# Fitting a minibinder to an IstB-like domain

One residue from the end of the target's chain, on a loop, sits a phenylalanine. It is the only one in a largely helical site that mixes leucines with charged and polar side chains. The target is an IstB-like ATP-binding domain-containing protein from Escherichia coli, possibly just one domain of it.

Target sequence: MMNHLYEQLTALKLTGFRDALKKQLAQPGTYQELGFEERLSLLTAEELTCRENRKAERLIKHARFRLNAELSKLDYRNNRGLDRALIRSLSQSRFT

The binder has 81 residues and two helices, and it starts without a reliably predicted position on the target.

Starting design: SEQIKEIREILAIIREAIKSAKKLIDTITSLANSISSSTPSAKAIADNAKNKAKVAKAKLDEIEEEADAVDEGLDAIEKSS

Predicted structure:
Amino acid sequence: MMNHLYEQLTALKLTGFRDALKKQLAQPGTYQELGFEERLSLLTAEELTCRENRKAERLIKHARFRLNAELSKLDYRNNRGLDRALIRSLSQSRFT
Amino acid sequence: SEQIKEIREILAIIREAIKSAKKLIDTITSLANSISSSTPSAKAIADNAKNKAKVAKAKLDEIEEEADAVDEGLDAIEKSS
């Protein structure tokens, strides 16, 4: 029964919902005192969180790639004497 | 220069991603506040959600601080030219 539901959630691209449901069922004492609507709201919130995190992660990753390319273009002639700490900071930014 | 302008545009993209993620953190906090606190289980769930929101916000603040540092470095370059 539950394996079919998990396969359906995966097919619908609701993997955050699926994983949150697995966690709720693994902790029945914690969650069974909540109402159905509260449990469902936690599942949908987790799915929305997963989608926004993946979207933000992809946007930041793409931006970092472009940033490194543009920093390479800055490093010519007059930039050789520029603040090396600034250039290092720009190239070593940790966005994840 | 054109390179500096391009870098500031890239930073704007990062800041917009941070802003979008912070809106979701507010949604999680609102959900946590709407959960009944009459039982230890409901309070534990709400507290856990608020703690996760706090950790996520701190990580986003760290990224925003790194973007601010890059902007300050670019300002210094422009003032030197």
């Amino acid at each position: 029964m539950m394996n079919h539901l998990y396969e359906q959630l995966t097919a619908l691209k609701l993997t955050g919902f699926r994983d949150a449901l697995k966690k709720q069922l693994a902790q029945p004492g914690t969650y069974q005192e909540l109402g159905f609507e509260e449990r469902l709201s936690l599942l949908t919130a987790e799915e929305l969180t997963c989608r926004e995190n993946r979207k933000a992660e992809r946007l930041i990753k793409h931006a970092r790639f472009r940033l490194n390319a543009e920093l390479s273009k800055l490093d010519y002639r007059n930039n050789r004497g520029l603040d090396r700490a600034l250039i290092r900071s720009l190239s070593q930014s940790r966005f994840t | 220069s054109e390179q500096i302008k391009e870098i500031r545009e890239i930073l704007a993209i990062i800041r917009e991603a941070i802003k979008s993620a912070k809106k979701l953190i507010d949604t999680i906090t609102s959900l946590a506040n709407s959960i009944s606190s009459s039982t230890p289980s409901a309070k534990a769930i709400a507290d856990n959600a608020k703690n996760k929101a706090k950790v996520a916000k701190a990580k986003l603040d760290e990224i925003e601080e790194e973007a601010d540092a890059v902007d300050e470095g670019l300002d210094a370059i422009e003032k030197s030219s």

Every structure and outcome here reflects how a prediction model sees the interface, and none comes from an experiment. A script chooses the substitutions, always in the binder, and each trial is built on and compared with the best design so far.

## 1. What does leucine do at position 77?

With p.Ile77Leu, computed binding stays about level. The new leucine, on the second helix, rests against the target's Asn79. Swapping isomers preserves size and greasiness, which may be why so little changes. The starting design stays.

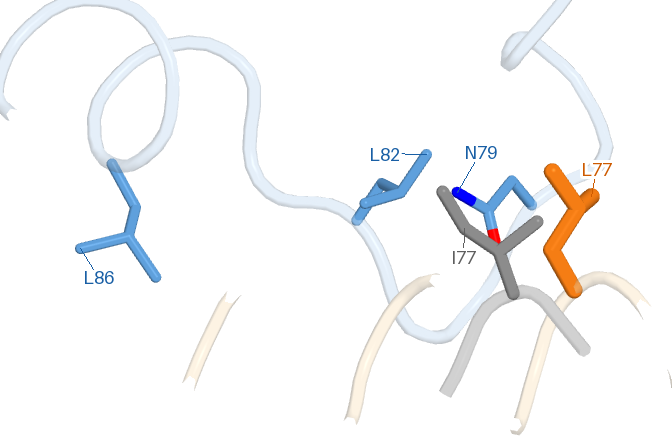
The p.Ile77Leu substitution near the target's Asn79, Leu82 and Leu86, with the old side chain gray, the new one orange and target residues blue. Throughout, dashed lines are the polar contacts of just the one model drawn; the text goes by what most predictions agree on, which may be fewer bonds.

## 2. How does a negative charge fare at position 3?

The p.Gln3Glu substitution leaves computed binding essentially unchanged and is dropped. Near the start of the first helix, the glutamate lies against the target's Lys73 and Leu74. Although a lysine could pair with it, no salt bridge appears.

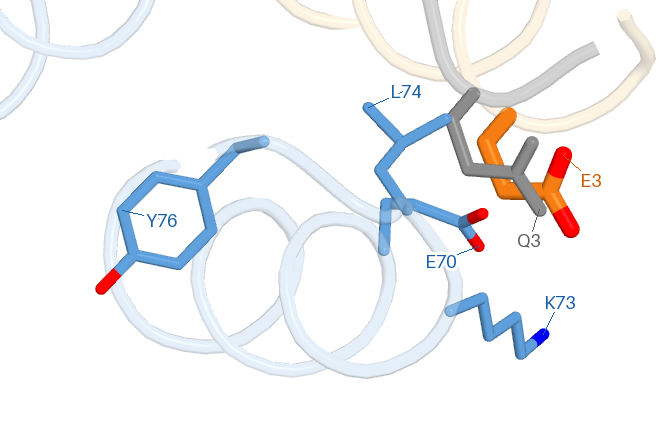
A view of p.Gln3Glu with the target's Glu70, Lys73 and Leu74.

## 3. What if the acid at position 6 is shorter?

Shortening it with p.Glu6Asp is computed to be neutral. This first-helix position keeps its charge and loses a methylene group. Neither version settles reliably on the target, so there are no contacts to compare, and glutamate stays.

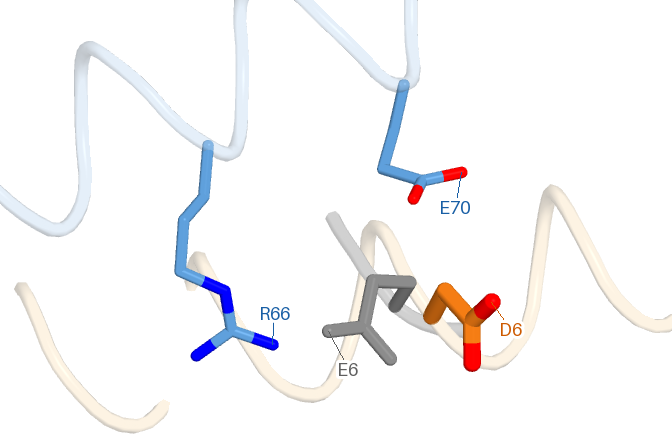
The p.Glu6Asp substitution beside the target's Arg66 and Glu70.

## 4. What happens with serine at position 66?

After p.Glu66Ser, computed binding is much as before. A long acid on the second helix becomes a small, uncharged side chain that only grazes the target's Ser89 and Leu90. It is not kept.

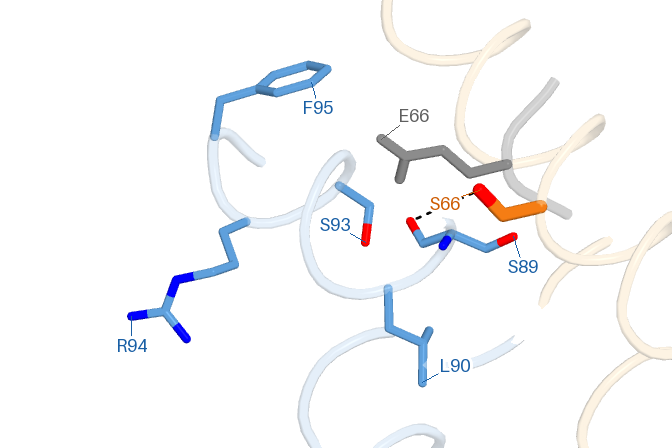
Position 66 with p.Glu66Ser, shown alongside the target's Ser89, Leu90 and Ser93.

## 5. How do changes at 7, 70 and 77 combine?

Together, p.Ile7Arg, p.Val70Ala and p.Ile77Phe send computed binding down. The first helix trades a hydrophobic side chain for a charge, while the second has one side chain trimmed and another enlarged. With no dependable placement before or after, contacts cannot explain the drop. All three are discarded.

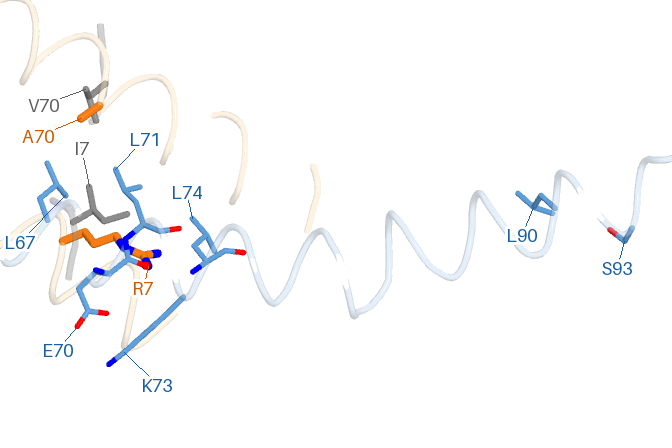
The p.Ile7Arg and p.Val70Ala substitutions near the target's Leu67, Glu70, Leu71 and Leu90.

## 6. What do aromatic rings do at 45 and 74?

The pair p.Ile45Tyr and p.Leu74Phe is computed to be unfavorable. Both put rings in place of aliphatic side chains on the second helix. The extra bulk might be awkward to fit, but the complex is too uncertain to show this, and the starting design remains.

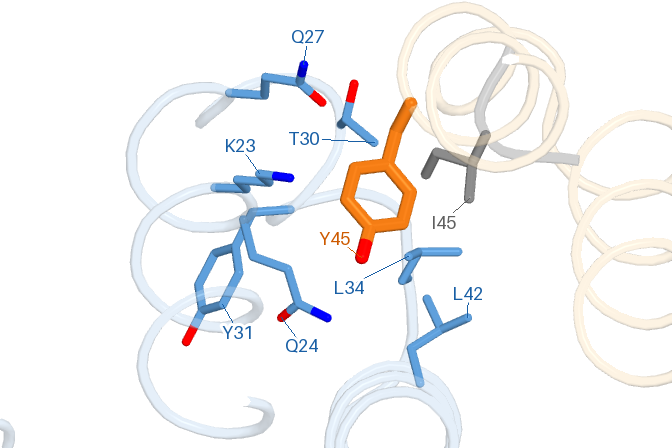
A close-up of p.Ile45Tyr with the target's Thr30, Tyr31 and Leu34.

## 7. How about arginine at 52 and tryptophan at 77?

Combining p.Lys52Arg with p.Ile77Trp makes no real difference to computed binding. On the second helix, the arginine forms a salt bridge with the target's Glu46, and the tryptophan leans on the target's Leu74 and Leu82. Both pairings make chemical sense, yet plausible contacts do not guarantee a better design. Neither is kept.

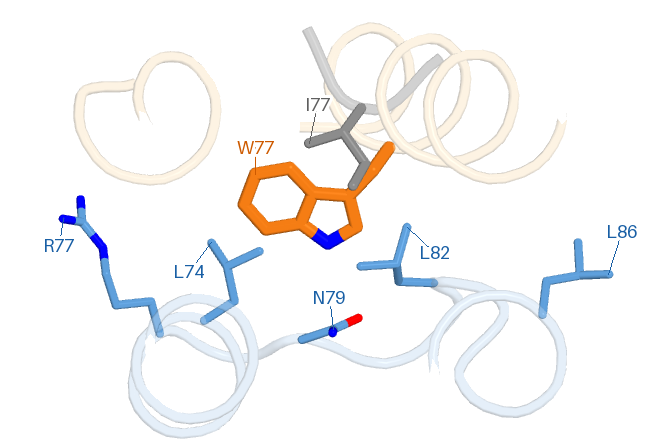
The p.Ile77Trp substitution among the target's Leu74, Asn79 and Leu82.

## 8. What follows from glutamine at 10 and tryptophan at 70?

With p.Ile10Gln and p.Val70Trp, computed binding falls. One makes a spot on the first helix polar, and the other adds a large ring to the second. The binder's location remains unresolved, leaving the cause open, and the pair is set aside.

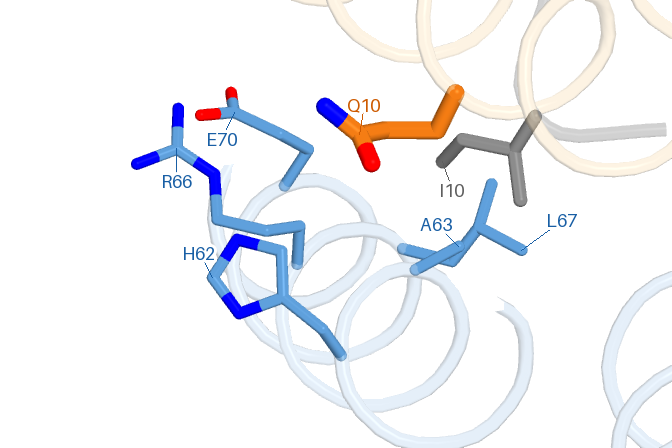
A view of p.Ile10Gln with the target's Ala63, Arg66 and Leu67.

## 9. How does the first helix take two rings?

Introducing p.Gln3Tyr and p.Ile10Trp lowers computed binding. The positions are two turns apart, so both rings project from roughly the same face. They offer more surface for packing, but no trustworthy arrangement emerges to explain the result. Both are rejected.

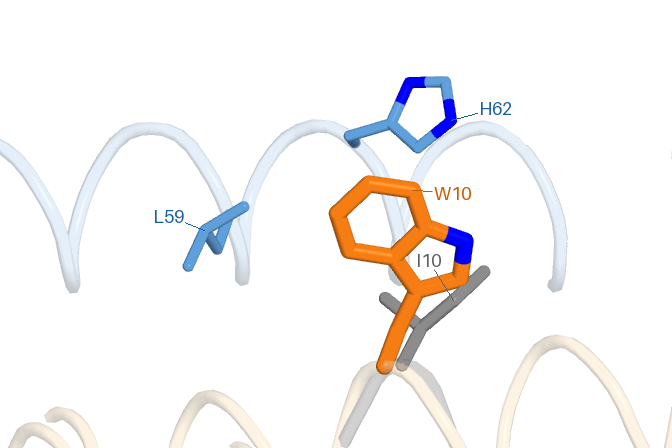
The p.Ile10Trp substitution near the target's Leu59 and His62, with the old binder laid onto the new pose.

## 10. What about threonine at 7 and leucine at 17?

The combination of p.Ile7Thr and p.Ala17Leu is computed to be unfavorable and is dropped. Both lie on the first helix. Like trial 5, this one replaces the binder's Ile7 with something more polar, hinting that its hydrophobic character matters. However, neither trial isolates it or yields usable contacts.

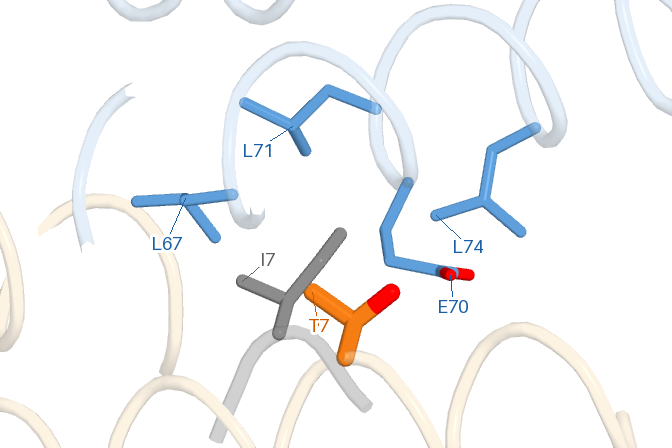
A close-up of p.Ile7Thr with the target's Leu67, Leu71 and Leu74.

## 11. What do arginines do at 6 and 17?

When p.Glu6Arg joins p.Ala17Arg, computed binding goes down. The first helix reverses one charge and gains another where a small alanine stood. The model cannot place either design with confidence, so neither arginine can be singled out. The starting design stays.

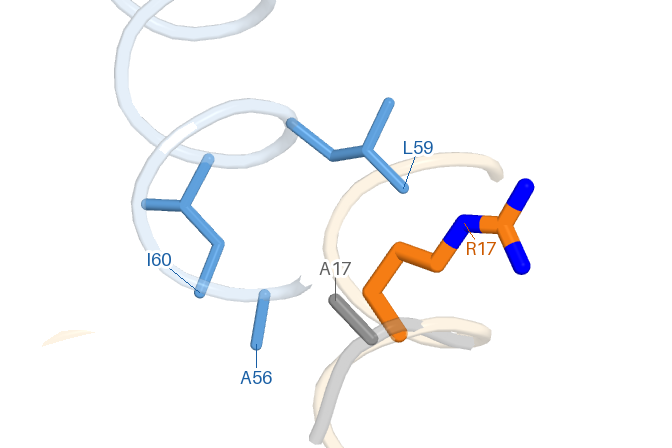
The p.Ala17Arg substitution beside the target's Ala56, Leu59 and Ile60.

## 12. How do changes at 10, 13 and 73 play out?

Making p.Ile10Glu, p.Ile13Val and p.Gly73Pro at once reduces computed binding. The first helix loses hydrophobic surface, and the second receives a proline, which lacks the backbone hydrogen a helix normally uses for bonding. Either could contribute, though no firm contacts are available to check. None is retained.

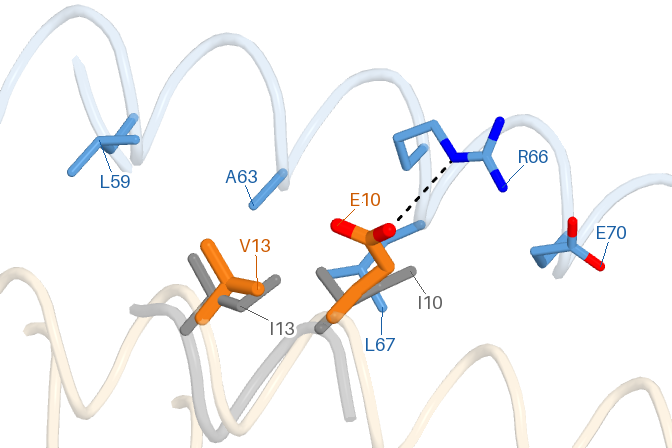
The p.Ile10Glu and p.Ile13Val substitutions with the target's Leu59, Ala63, Arg66 and Leu67.

## 13. What does aspartate do at position 31?

On its own, p.Leu31Asp is computed to be unfavorable, so leucine stays. This time the drop belongs to a single position on the first helix. Aspartate is costly to bury and a poorer helix former than leucine. Both are possible reasons, but the binder's placement is too doubtful to confirm either.

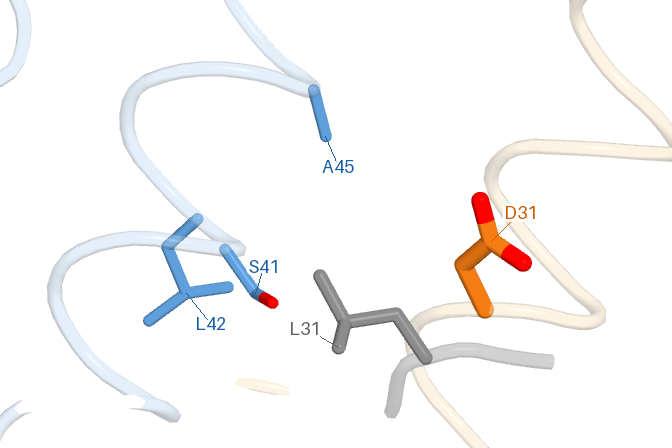
A view of p.Leu31Asp with the target's Ser41, Leu42 and Ala45.

## 14. What comes of histidine at 24 and serine at 39?

With p.Leu24His and p.Thr39Ser, computed binding goes up, and this becomes the best design so far. A binder that had no settled position now shows defined contacts.

On the first helix, His24 nestles against the target's Leu48, Thr49 and Glu52, hydrogen bonding to both the side chain and backbone of that threonine. Histidine can pack like a ring while making polar bonds that leucine's side chain cannot, which plausibly suits this mixed patch. In the binder's loop, Ser39 hydrogen bonds to the target's Glu33. The two substitutions arrive together, so the credit cannot be divided.

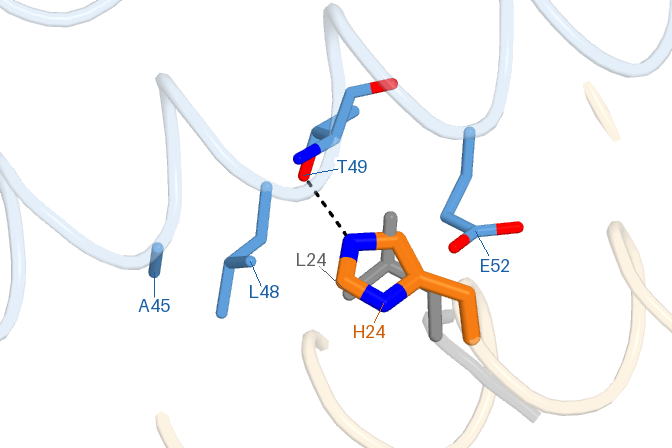
The p.Leu24His substitution among the target's Leu48, Thr49 and Glu52.

## 15. How does lysine compare with serine at 38?

For p.Ser38Lys, computed binding holds roughly steady. At the end of the first helix, the serine hydrogen bonds to the target's Glu38, whereas the lysine lies along that same glutamate and forms a salt bridge. One polar link seems simply to replace another, and serine is retained.

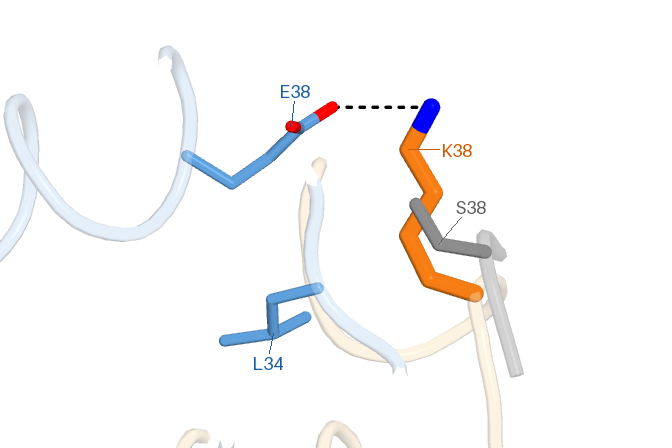
A close-up of p.Ser38Lys with the target's Leu34 and Glu38.

## 16. What happens with arginine at 6 and asparagine at 21?

Pairing p.Glu6Arg with p.Ala21Asn is computed to be favorable, and both are carried forward. The binder's Glu6 has a salt bridge to the target's Arg66 but also presses close to the target's Glu70, a like charge. Arginine gives up that bridge and forms one with Glu70, probably relieving repulsion.

Further along the first helix, Ala21 only brushes the target's Ala56. Asparagine sits against it and hydrogen bonds to the target's Asn53 and the backbone of its Glu52. Elsewhere, the binder's Leu31 gains contact with the target's Ser41, while the binder's Ile28 loses the target's Thr49.

The same arginine appears in the unfavorable trial 11, with a different partner and background, so its individual worth is unresolved.

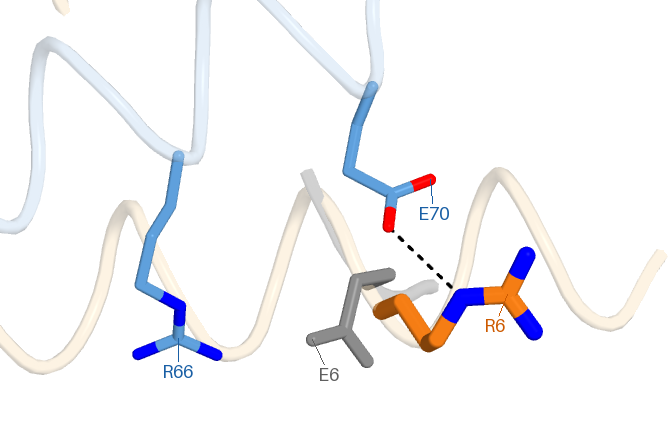
The p.Glu6Arg substitution beside the target's Arg66 and Glu70.

## 17. How does the second helix respond at 45, 66 and 73?

With p.Ile45His, p.Glu66Ser and p.Gly73Tyr, computed binding drops sharply, and the trial 16 design stands. Beforehand, the binder's Ile45 fits against the target's Thr30, Tyr31 and Leu34. Its Glu66 makes a salt bridge to the target's Arg64 and a hydrogen bond to the target's Ser89, while its Gly73 skims the target's Gly81 and Leu82.

Afterward, the model can no longer place the binder reliably. Lost hydrophobic packing, a lost charge pair and crowding are all candidates. The serine alone is neutral in trial 4, but that background has no established interface to lose.

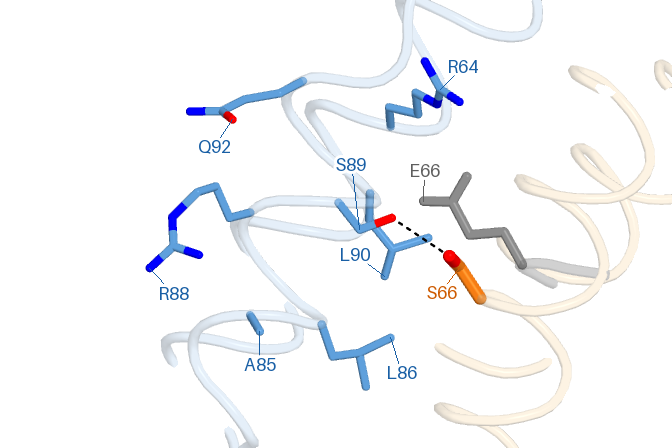
A view of p.Glu66Ser with the target's Arg64, Ser89 and Leu90.

## 18. What does glycine do in the loop?

The single substitution p.Ser41Gly raises computed binding and is kept. The serine rests against the target's Glu33 and hydrogen bonds to it, while glycine makes only glancing contact. The contacts therefore do not explain the gain. Perhaps glycine's backbone freedom lets the turn between the helices sit more comfortably.

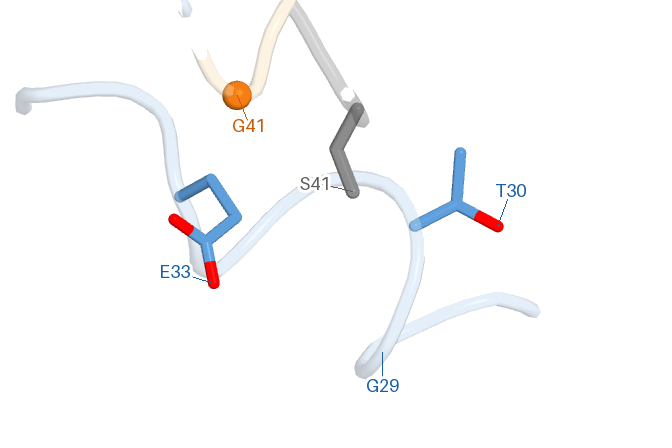
The p.Ser41Gly substitution near the target's Gly29, Thr30 and Glu33.

## 19. What is the effect of changes at 10, 56 and 63?

The set p.Ile10Pro, p.Ala56Arg and p.Ile63Val is computed to be favorable, and all three are adopted. On the second helix, alanine has no consistent partner, but Arg56 reaches the target's Asn53 with a hydrogen bond and lies against both it and Phe95, the phenylalanine near the target's end. Arginine's long stem and flat tip suit such a polar and aromatic pairing. The smaller Val63 keeps isoleucine's contact with that ring.

Proline is an unusual choice within the first helix, yet Pro10 preserves isoleucine's contacts with the target's Ala63, Arg66 and Leu67. Nearby, the binder's Glu9 gains a salt bridge to the target's Arg66, and its Ile13 and Ile14 meet the target's Ala63 and Ile60, respectively. The binder's Ile7 loses the target's Leu67. This suggests a small shift of the helix, though no single substitution can claim the improvement.

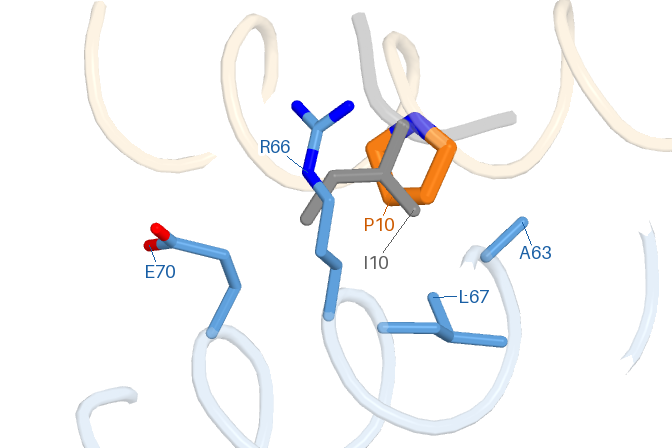
A close-up of p.Ile10Pro with the target's Ala63, Arg66 and Leu67.

## The resulting design

The best design overall comes from trial 19 and carries the substitutions of trials 14, 16, 18 and 19. Its computed binding is far above that of the start, and its interface is predicted with confidence.

Final design: SEQIKRIREPLAIIREAIKSNKKHIDTITSLANSISSSSPGAKAIADNAKNKAKVRKAKLDEVEEEADAVDEGLDAIEKSS

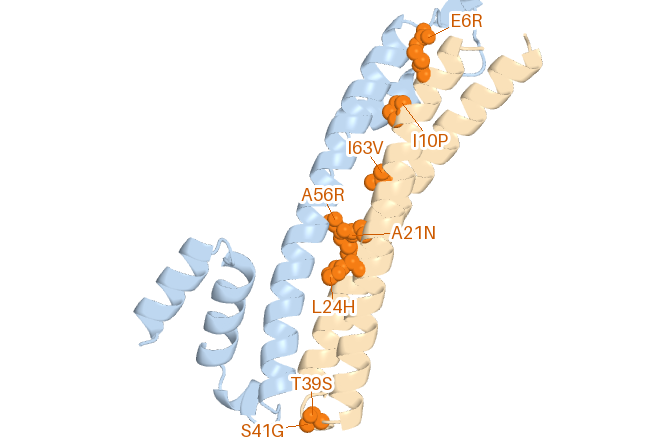
The whole final complex, with the target pale blue, the binder pale orange and the side chains that differ from the start as orange spheres.

## What this target wants from a binder

The predictions favor a long, mostly hydrophobic face on the first helix. Binder positions 7, 10, 11, 13, 14 and 17 cover the target's stretch from Leu59 to Leu74 with aliphatic side chains, and Ile28, Leu31 and Ile35 cover the target's Ser41, Leu42 and Ala45. Between these patches, the binder's Asn21 and His24 supply hydrogen bonds to the target's Thr49, Glu52 and Asn53.

On the second helix, the favored design sets Ile45 against the target's Tyr31 and Leu34, and gathers Arg56, Leu60 and Val63 around the target's Phe95. Its Leu74 and Ile77 meet the target's Leu82.

Charges are matched locally: the binder's Arg6, Glu9 and Glu66 pair with the target's Glu70, Arg66 and Arg64, respectively. The binder's Lys52 still sits near a like charge, the target's Lys23. Around the loop, the predictions favor glycine at binder position 41, and accept serine or lysine at 38 facing the target's Glu38.

The clearest thing to avoid is aspartate at binder position 31. More tentatively, since the evidence comes from combinations, the predictions disfavor polar replacements at 7, polar or bulky ones at 10 and 45, and large side chains at 17.